# Designing a nanobody against an ABC transporter ATP-binding protein

The target, an ABC transporter ATP-binding protein from Chloroflexota: MALARALAPAPVVLLLDEPFSNLDAALRLAVRAEVRQLLRQGGVTALFVTHDQEEALFMGDRVAVMHAGRIEQIGTPEAVFHQPRTRFVAGFLGHADFVPGEATGRGVATPLGLLPQAAPLAAGTAVEIAVRPDDVALAAEEGGNGRILDRQFIGIAYIYRVGLADGSVVHSWQPHTVRLGVGTAVRASFRHEHPFACFVNGRAV

The starting nanobody, numbered sequentially along its chain: QVQLQESGGGLVQPGGSLRLSCAASGSISSFSVMGWYRQPPGKQREWVATIDNSDITDYADSVKGRFAISRDNAKNTVYLQMNDLKPEDTAVYYCNAWGSSGKSWGQGTQVTVSS

Co-folded model of the target and the binder:
């Protein structure tokens, strides 16, 4: 990467095309942090083009998500992550499972339970809900709605893959102190700690 | 694969009551949400009531206060108690279960409210 060479003439705007793609994973985080700090200290406006979602969220003051040559959404990293306007944006930023649901009078019926969140939708409308691993609670339960298919130890946590009775798969983050064996029957449910992004025909509602 | 069978429909006068049953061929505790729908003559199927595995319920505005959904996991059955029935409640009633492999709909049970 030639960042130092690009900054030497003190430009007003810097354009960076995939600037971290050639770094190994061990260096990438540290170099990203250094570059971000350098650009902020120098007051340089930078435009990053990247396919790395973590890089976009970390580096950008604003993020533009592009699909099929069009900008799907632009905003702060937090706004684009928490309020994705399309299914594409929700699936592009971070891991999301798209859980089917149906609008009711007060919320949305899903394989994970009744989501008690208001939506201005006619009852019976089919939706998809973006569910992230930290949104899914698990408890061991015979006769529950799911079964542990797999688990991945990541140090402070396990990421569980959970098969639901309808054939859907969701992921659930649990502290490393929660130990559910592969094949364990579970009750998987929403944690309800924030509103969930819901989509009709791929657009947020 | 779980099969659902509705029963308890019939002809009733306005103001009357009926209790619908939805028997499942297997355990209903594995379903996170179960519900009742109805299809009035010449109209599309519409949502009536929902119950989740924590017994939290929800109802369409048109039936709120008159209908009550419940479940009995020991009998693998979901019920719809329908009180103060009106002619506009005339429909084929279906139960449905979320969380089953493929959506299961029963044959339905006819409810007719007529003087």
């Amino acid at each position: 990467m030639a960042l130092a060479r690009a900054l030497a003439p003190a430009p007003v705007v810097l354009l960076l095309d995939e600037p971290f793609s050639n770094l190994d994973a061990a260096l990438r985080l540290a170099v990203r942090a250094e570059v971000r700090q350098l650009l902020r200290q120098g007051g340089v406006t930078a435009l990053f083009v990247t396919h790395d979602q973590e890089e976009a969220l970390f580096m950008g003051d604003r993020v533009a998500v592009m699909h099929a040559g069009r900008i799907e959404q632009i905003g702060t990293p937090e706004a684009v992550f928490h309020q994705p306007r399309t299914r594409f944006v929700a699936g592009f930023l971070g891991h999301a499972d798209f859980v089917p649901g149906e609008a009711t009078g007060r919320g949305v019926a899903t394989p994970l339970g009744l989501l008690p969140q208001a939506a201005p939708l006619a009852a019976g409308t089919a939706v998809e809900i973006a569910v992230r691993p930290d949104d899914v609670a698990l408890a061991a339960e015979e006769g529950g709605n799911g079964r542990i298919l797999d688990r991945q130890f990541i140090g402070i946590a396990y990421i569980y893959r959970v098969g639901l009775a309808d054939g859907s798969v969701v992921h659930s983050w649990q502290p490393h102190t929660v130990r559910l064996g592969v094949g364990t029957a579970v009750r998987a449910s929403f944690r309800h700690e924030h509103p969930f992004a819901c989509f009709v025909n791929g657009r947020a509602v | 694969q779980v099969q659902l069978q509705e029963s308890g429909g019939g002809l009733v006068q306005p103001g009357g009551s009926l209790r619908l049953s939805c028997a499942a061929s297997g355990s209903i505790s594995s379903f996170s949400v179960m519900g009742w729908y109805r299809q009035p003559p010449g109209k599309q199927r519409e949502w009536v009531a929902t119950i989740d595995n924590s017994d939290i319920t929800d109802y369409a505005d048109s039936v709120k206060g008159r209908f009550a959904i419940s479940r009995d996991n020991a009998k693998n059955t979901v019920y719809l108690q329908m009180n103060d029935l009106k002619p506009e409640d005339t429909a084929v009633y279906y139960c449905n279960a979320w969380g089953s492999s493929g959506k299961s709909w029963g044959q339905g049970t006819q409810v007719t409210v007529s003087s």

All structures and outcomes here are computed predictions, judged at the binding interface, and none has been measured.

## 1. S100A

What does S100A do in the binder's CDR3? The mutant ranks level with the starting design, which remains the running best. Serine and alanine both merely graze target Ala165 and Asp166, so the hydroxyl appears dispensable. Elsewhere, binder Trp98 gains contact with target Thr110, while binder Asp52 leaves target Leu114.

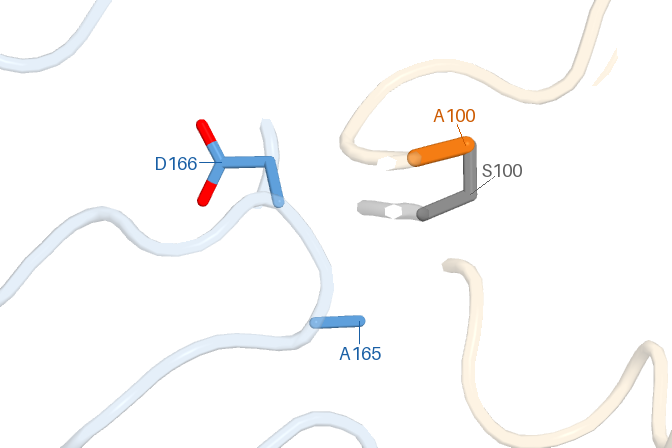
S100A beside target Ala165 and Asp166, with the old side chain gray, the new one orange and target residues blue. Only one of the repeated predictions is pictured each time, with dashes for its possible hydrogen bonds; a bond that most other predictions lack is treated as absent in the text.

## 2. S30Y

How does an aromatic ring fare in CDR1? S30Y is predicted to diminish binding and is dropped. Binder Ser30 makes a backbone-to-backbone hydrogen bond with target Gly143, whereas the tyrosine mutant cannot be placed reliably. The rigid ring may be awkward to accommodate beside this target loop.

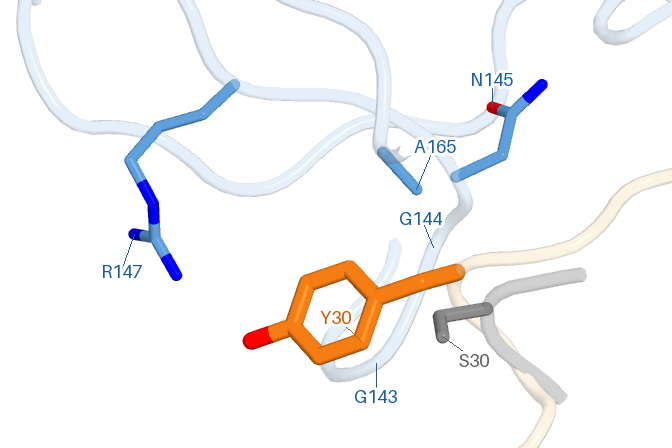
S30Y with target Gly143, Gly144, Asn145, Arg147 and Ala165.

## 3. G102S

What happens when a CDR3 glycine becomes serine? G102S is predicted to be tolerated, but the running best stands. Binder Gly102 only brushes target Asp166, and serine finds no lasting partner. Binder Val33 picks up target Leu114, without evident benefit.

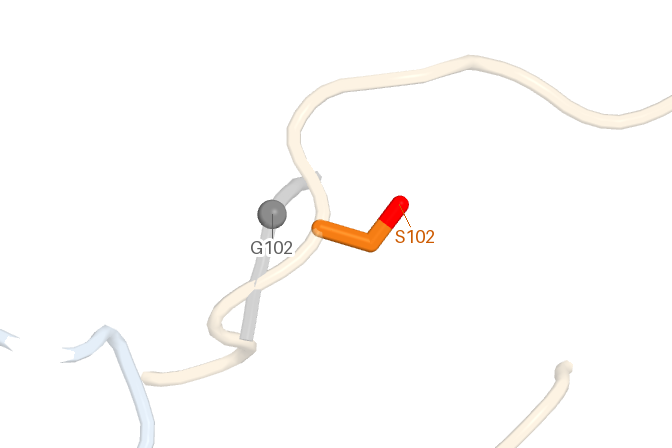
G102S, with no target residue near enough to draw.

## 4. D58W

What comes of trading a CDR2 acid for tryptophan? D58W is inferior by the score and is set aside. Binder Asp58 hydrogen-bonds to target Thr104 and the backbone of Gly105 and Arg106, and forms a salt bridge with that arginine. Tryptophan cannot reproduce this polar network, which may explain why the mutant's placement is uncertain.

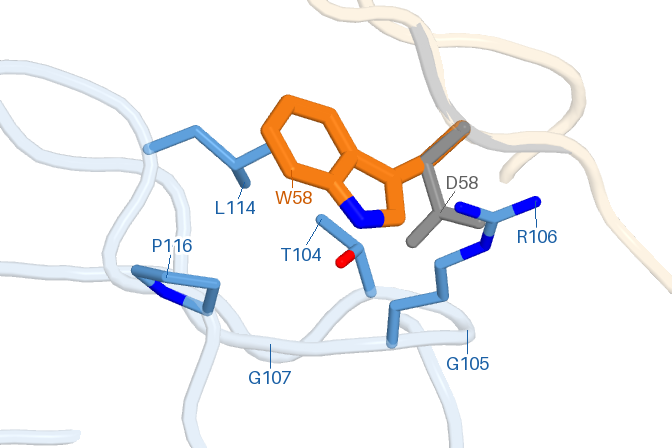
D58W laid onto the earlier pose, with target Thr104 to Gly107, Leu114 and Pro116.

## 5. G102A

And alanine at binder position 102? G102A leaves the ranking essentially unchanged and is not kept. The light touch on target Asp166 goes, and nothing steady replaces it. A small side chain here seems to add little and cost little.

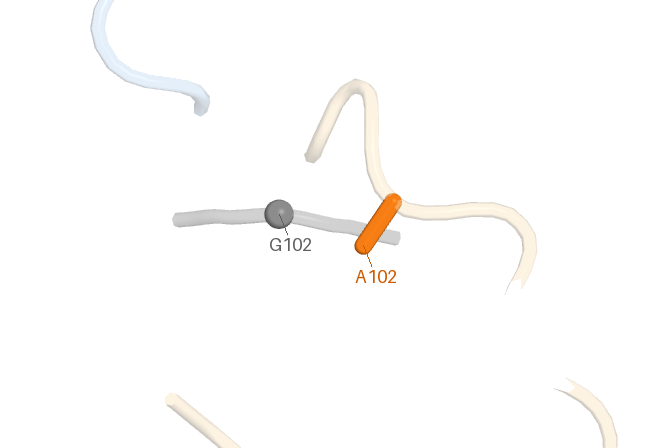
G102A, with no target residue within drawing range.

## 6. S32V

How does valine compare with serine at position 32 of CDR1? S32V is a predicted loss, so serine stays. Binder Ser32 nestles against target Pro111 and Leu112, hydrogen-bonding to the Pro111 backbone and to Asn145. The mutant has no dependable docking position, plausibly because valine brings extra bulk and no hydroxyl to a snug polar site.

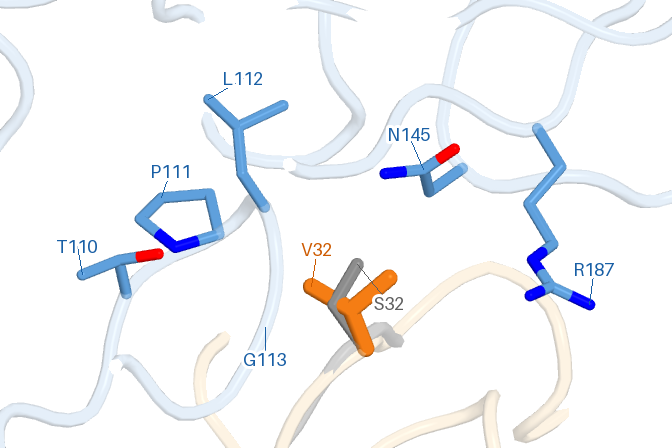
S32V with target Thr110 to Gly113, Asn145 and Arg187.

## 7. K103R

What follows from swapping one positive residue for another in CDR3? K103R is predicted to boost binding and becomes the running best. Binder Lys103 forms a salt bridge with target Glu102. Arginine preserves it and also lies against the glutamate, perhaps because its flat guanidinium group offers more surface. Binder Trp98 also gains contact with target Thr110.

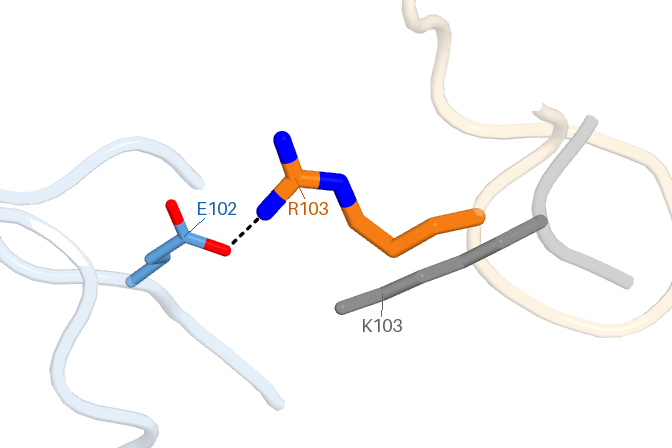
K103R with target Glu102.

## 8. G102T

What about threonine at binder position 102? G102T ranks far lower than the running best and is discarded. Glycine hardly meets target Asp166, yet the mutant cannot be docked with confidence, so lost contact is a poor explanation. Since serine and alanine are tolerated, albeit before K103R, threonine's branch next to the backbone may strain the loop.

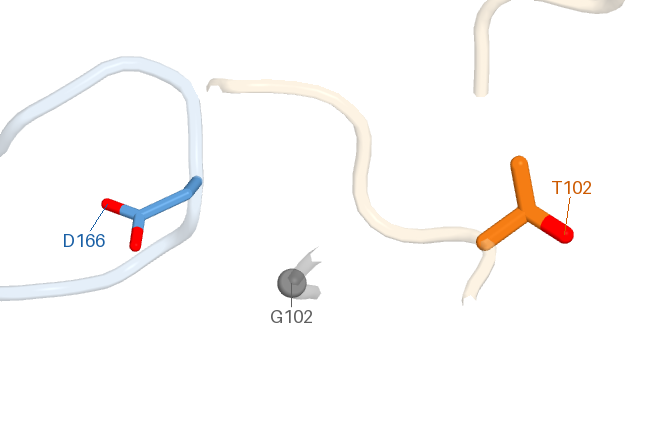
G102T laid onto the earlier pose, with target Asp166.

## 9. S30R

How does arginine do at position 30 of CDR1? S30R is superior by the score and joins K103R in the running best. Binder Arg30 keeps serine's backbone hydrogen bond to target Gly143 and adds nothing new, so the contacts leave the gain unexplained. Its flexible chain may fit where tyrosine's ring struggles.

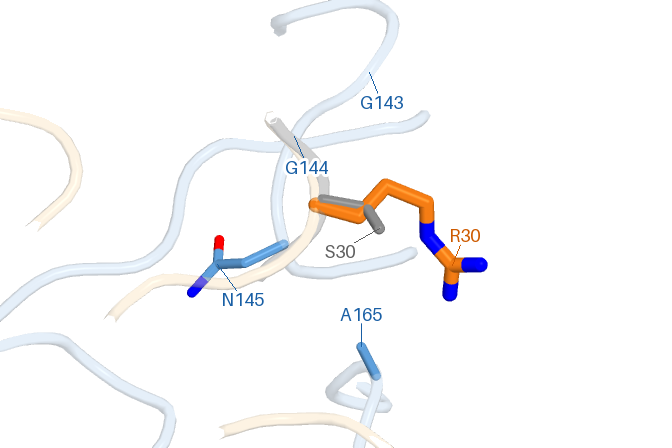
S30R with target Gly143, Gly144, Asn145 and Ala165.

## 10. G99E

What if CDR3 takes a glutamate in place of a glycine? G99E is predicted to be advantageous and is carried forward. Binder Gly99 makes a backbone hydrogen bond with target Asp166, whereas glutamate rests against Pro111 and Asp166. Meanwhile, binder Tyr37 loses its hydrogen bond and packing with target Glu102. Added surface may account for the gain, since two neighbouring acids would not attract each other.

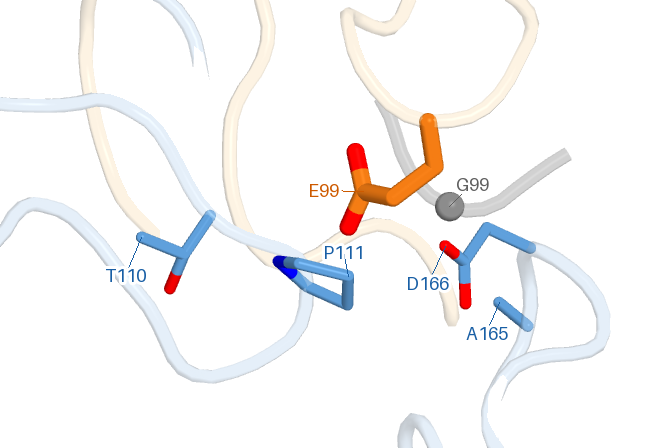
G99E with target Thr110, Pro111, Ala165 and Asp166.

## 11. D58Q

Where does an amide at binder position 58 leave the design? D58Q brings a large predicted loss and is rejected. In the running best, Asp58 also hydrogen-bonds to the backbone of target Gly107, extending its hold on that loop. Glutamine can form hydrogen bonds too, yet the mutant's pose is unreliable. This suggests that aspartate's charge, its short reach or both matter.

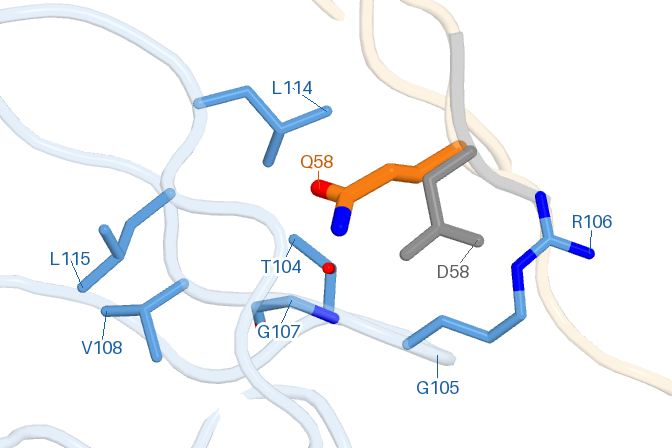
D58Q laid onto the earlier pose, with target Thr104 to Val108, Leu114 and Leu115.

## 12. D58P

And proline at the same position? D58P is predicted to be highly damaging, so Asp58 remains. Proline has no polar side chain for target Thr104 or Arg106 and restricts the binder's backbone, and no trustworthy pose emerges. Tryptophan, glutamine and proline all remove the carboxylate, the likely common cause.

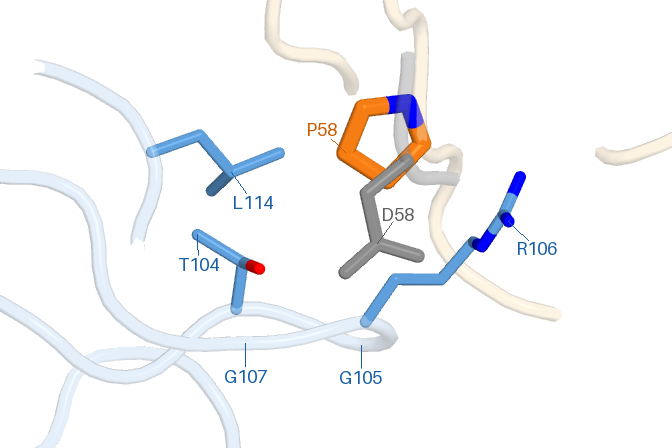
D58P with target Thr104 to Gly107 and Leu114.

## 13. D52I

What does a hydrophobic residue do at position 52 of CDR2? D52I ranks lower and is not adopted. Binder Asp52 leans on target Leu114, and isoleucine reaches Ala109 and Gly113 as well, but the whole pose shifts. Binder Val33 gains target Thr110, and binder Tyr37 bonds to target Glu102 and meets Gly124. However, binder Ser29 loses its hydrogen bonds to target Gly143 and Arg187, and binder Arg30 its bond to Gly143. The new packing seems not to repay the loosening of CDR1.

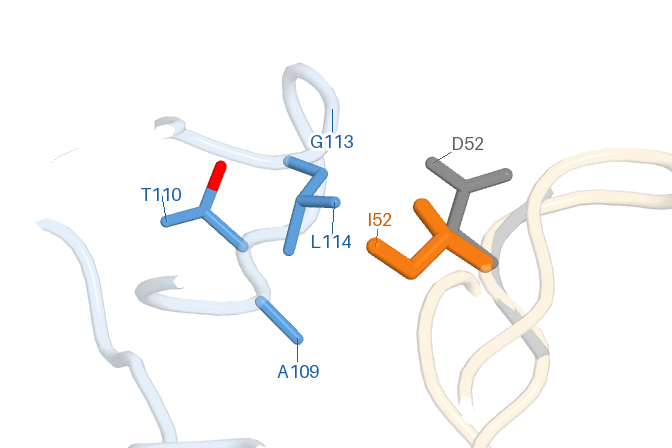
D52I with the old binder laid onto the new pose, showing target Ala109, Thr110, Gly113 and Leu114.

## 14. D52T

How about threonine there? D52T is far inferior by the score, and aspartate stays. Threonine scarcely reaches target Leu114. Binder Phe31 gains target Ala165 and binder Tyr37 regains target Glu102, but binder Ser32, Trp98 and Glu99 lose their packing against target Pro111, Glu102 and Asp166, respectively. Both replacements for Asp52 are uncharged and branch near the backbone, and either feature might unsettle the wider fit.

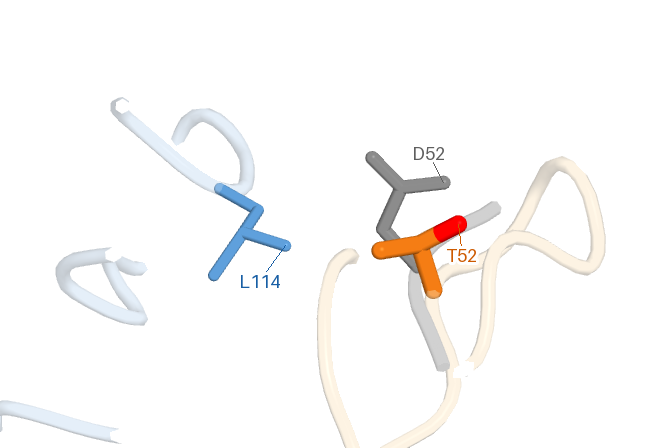
D52T with target Leu114.

## 15. I56L

What does moving a methyl branch do in CDR2? I56L is a predicted gain and becomes the running best. Binder Ile56 only skims target Leu114, whereas leucine settles against Leu114 and Pro116, probably because its branch lies farther out. Binder Val33 also meets Leu114, and binder Tyr37 recovers its hydrogen bond and packing with target Glu102, although binder Glu99 leaves target Asp166.

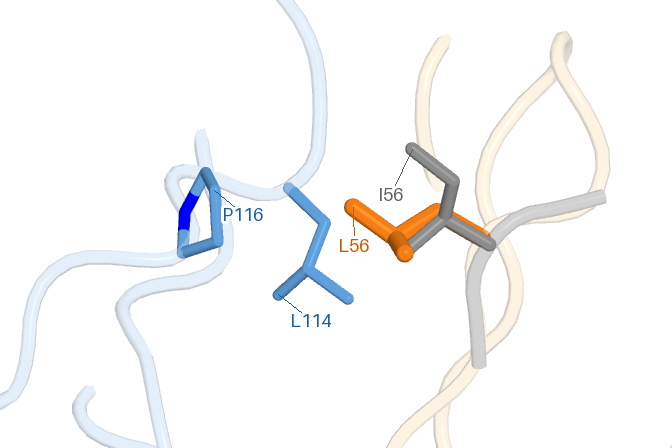
I56L with target Leu114 and Pro116.

## What this target wants from a binder

The overall best design combines S30R, I56L, G99E and K103R. It ranks far higher than the start, and its interface is predicted with confidence.

Its sequence: QVQLQESGGGLVQPGGSLRLSCAASGSISRFSVMGWYRQPPGKQREWVATIDNSDLTDYADSVKGRFAISRDNAKNTVYLQMNDLKPEDTAVYYCNAWESSGRSWGQGTQVTVSS

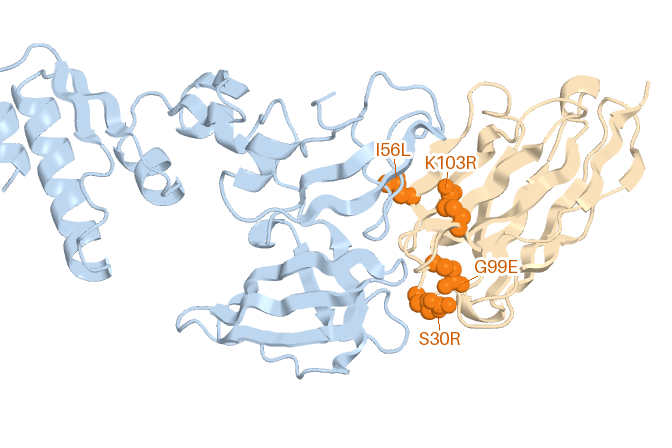
The final complex, with the target pale blue, the binder pale orange and side chains that differ from the start as orange spheres.

The predictions favor keeping the binder's short polar anchors: Asp58 at the target loop from Thr104 to Gly107, and Ser32 at target Pro111 and Asn145. Binder Asp52 is also preferred, and in the final design it hydrogen-bonds to the backbone of target Leu114. Binder Ser29 and Arg30 hold target Gly143 through hydrogen bonds.

Around these, the predictions favor leucine at binder position 56 for the target's hydrophobic Leu114 and Pro116, and arginine at binder position 103 opposite target Glu102. Arginine at 30 and glutamate at 99 also rank higher, though for less clear reasons, and Glu99 ends with no firm target contact. Binder Val33, Tyr37, Trp47 and Trp98 supply much of the remaining packing but are never varied.

Binder position 100 accepts serine or alanine, and 102 accepts either of these or glycine. The predictions argue against tyrosine at 30, against replacing Asp58, and against side chains that branch near the backbone at 32, 52 and 102.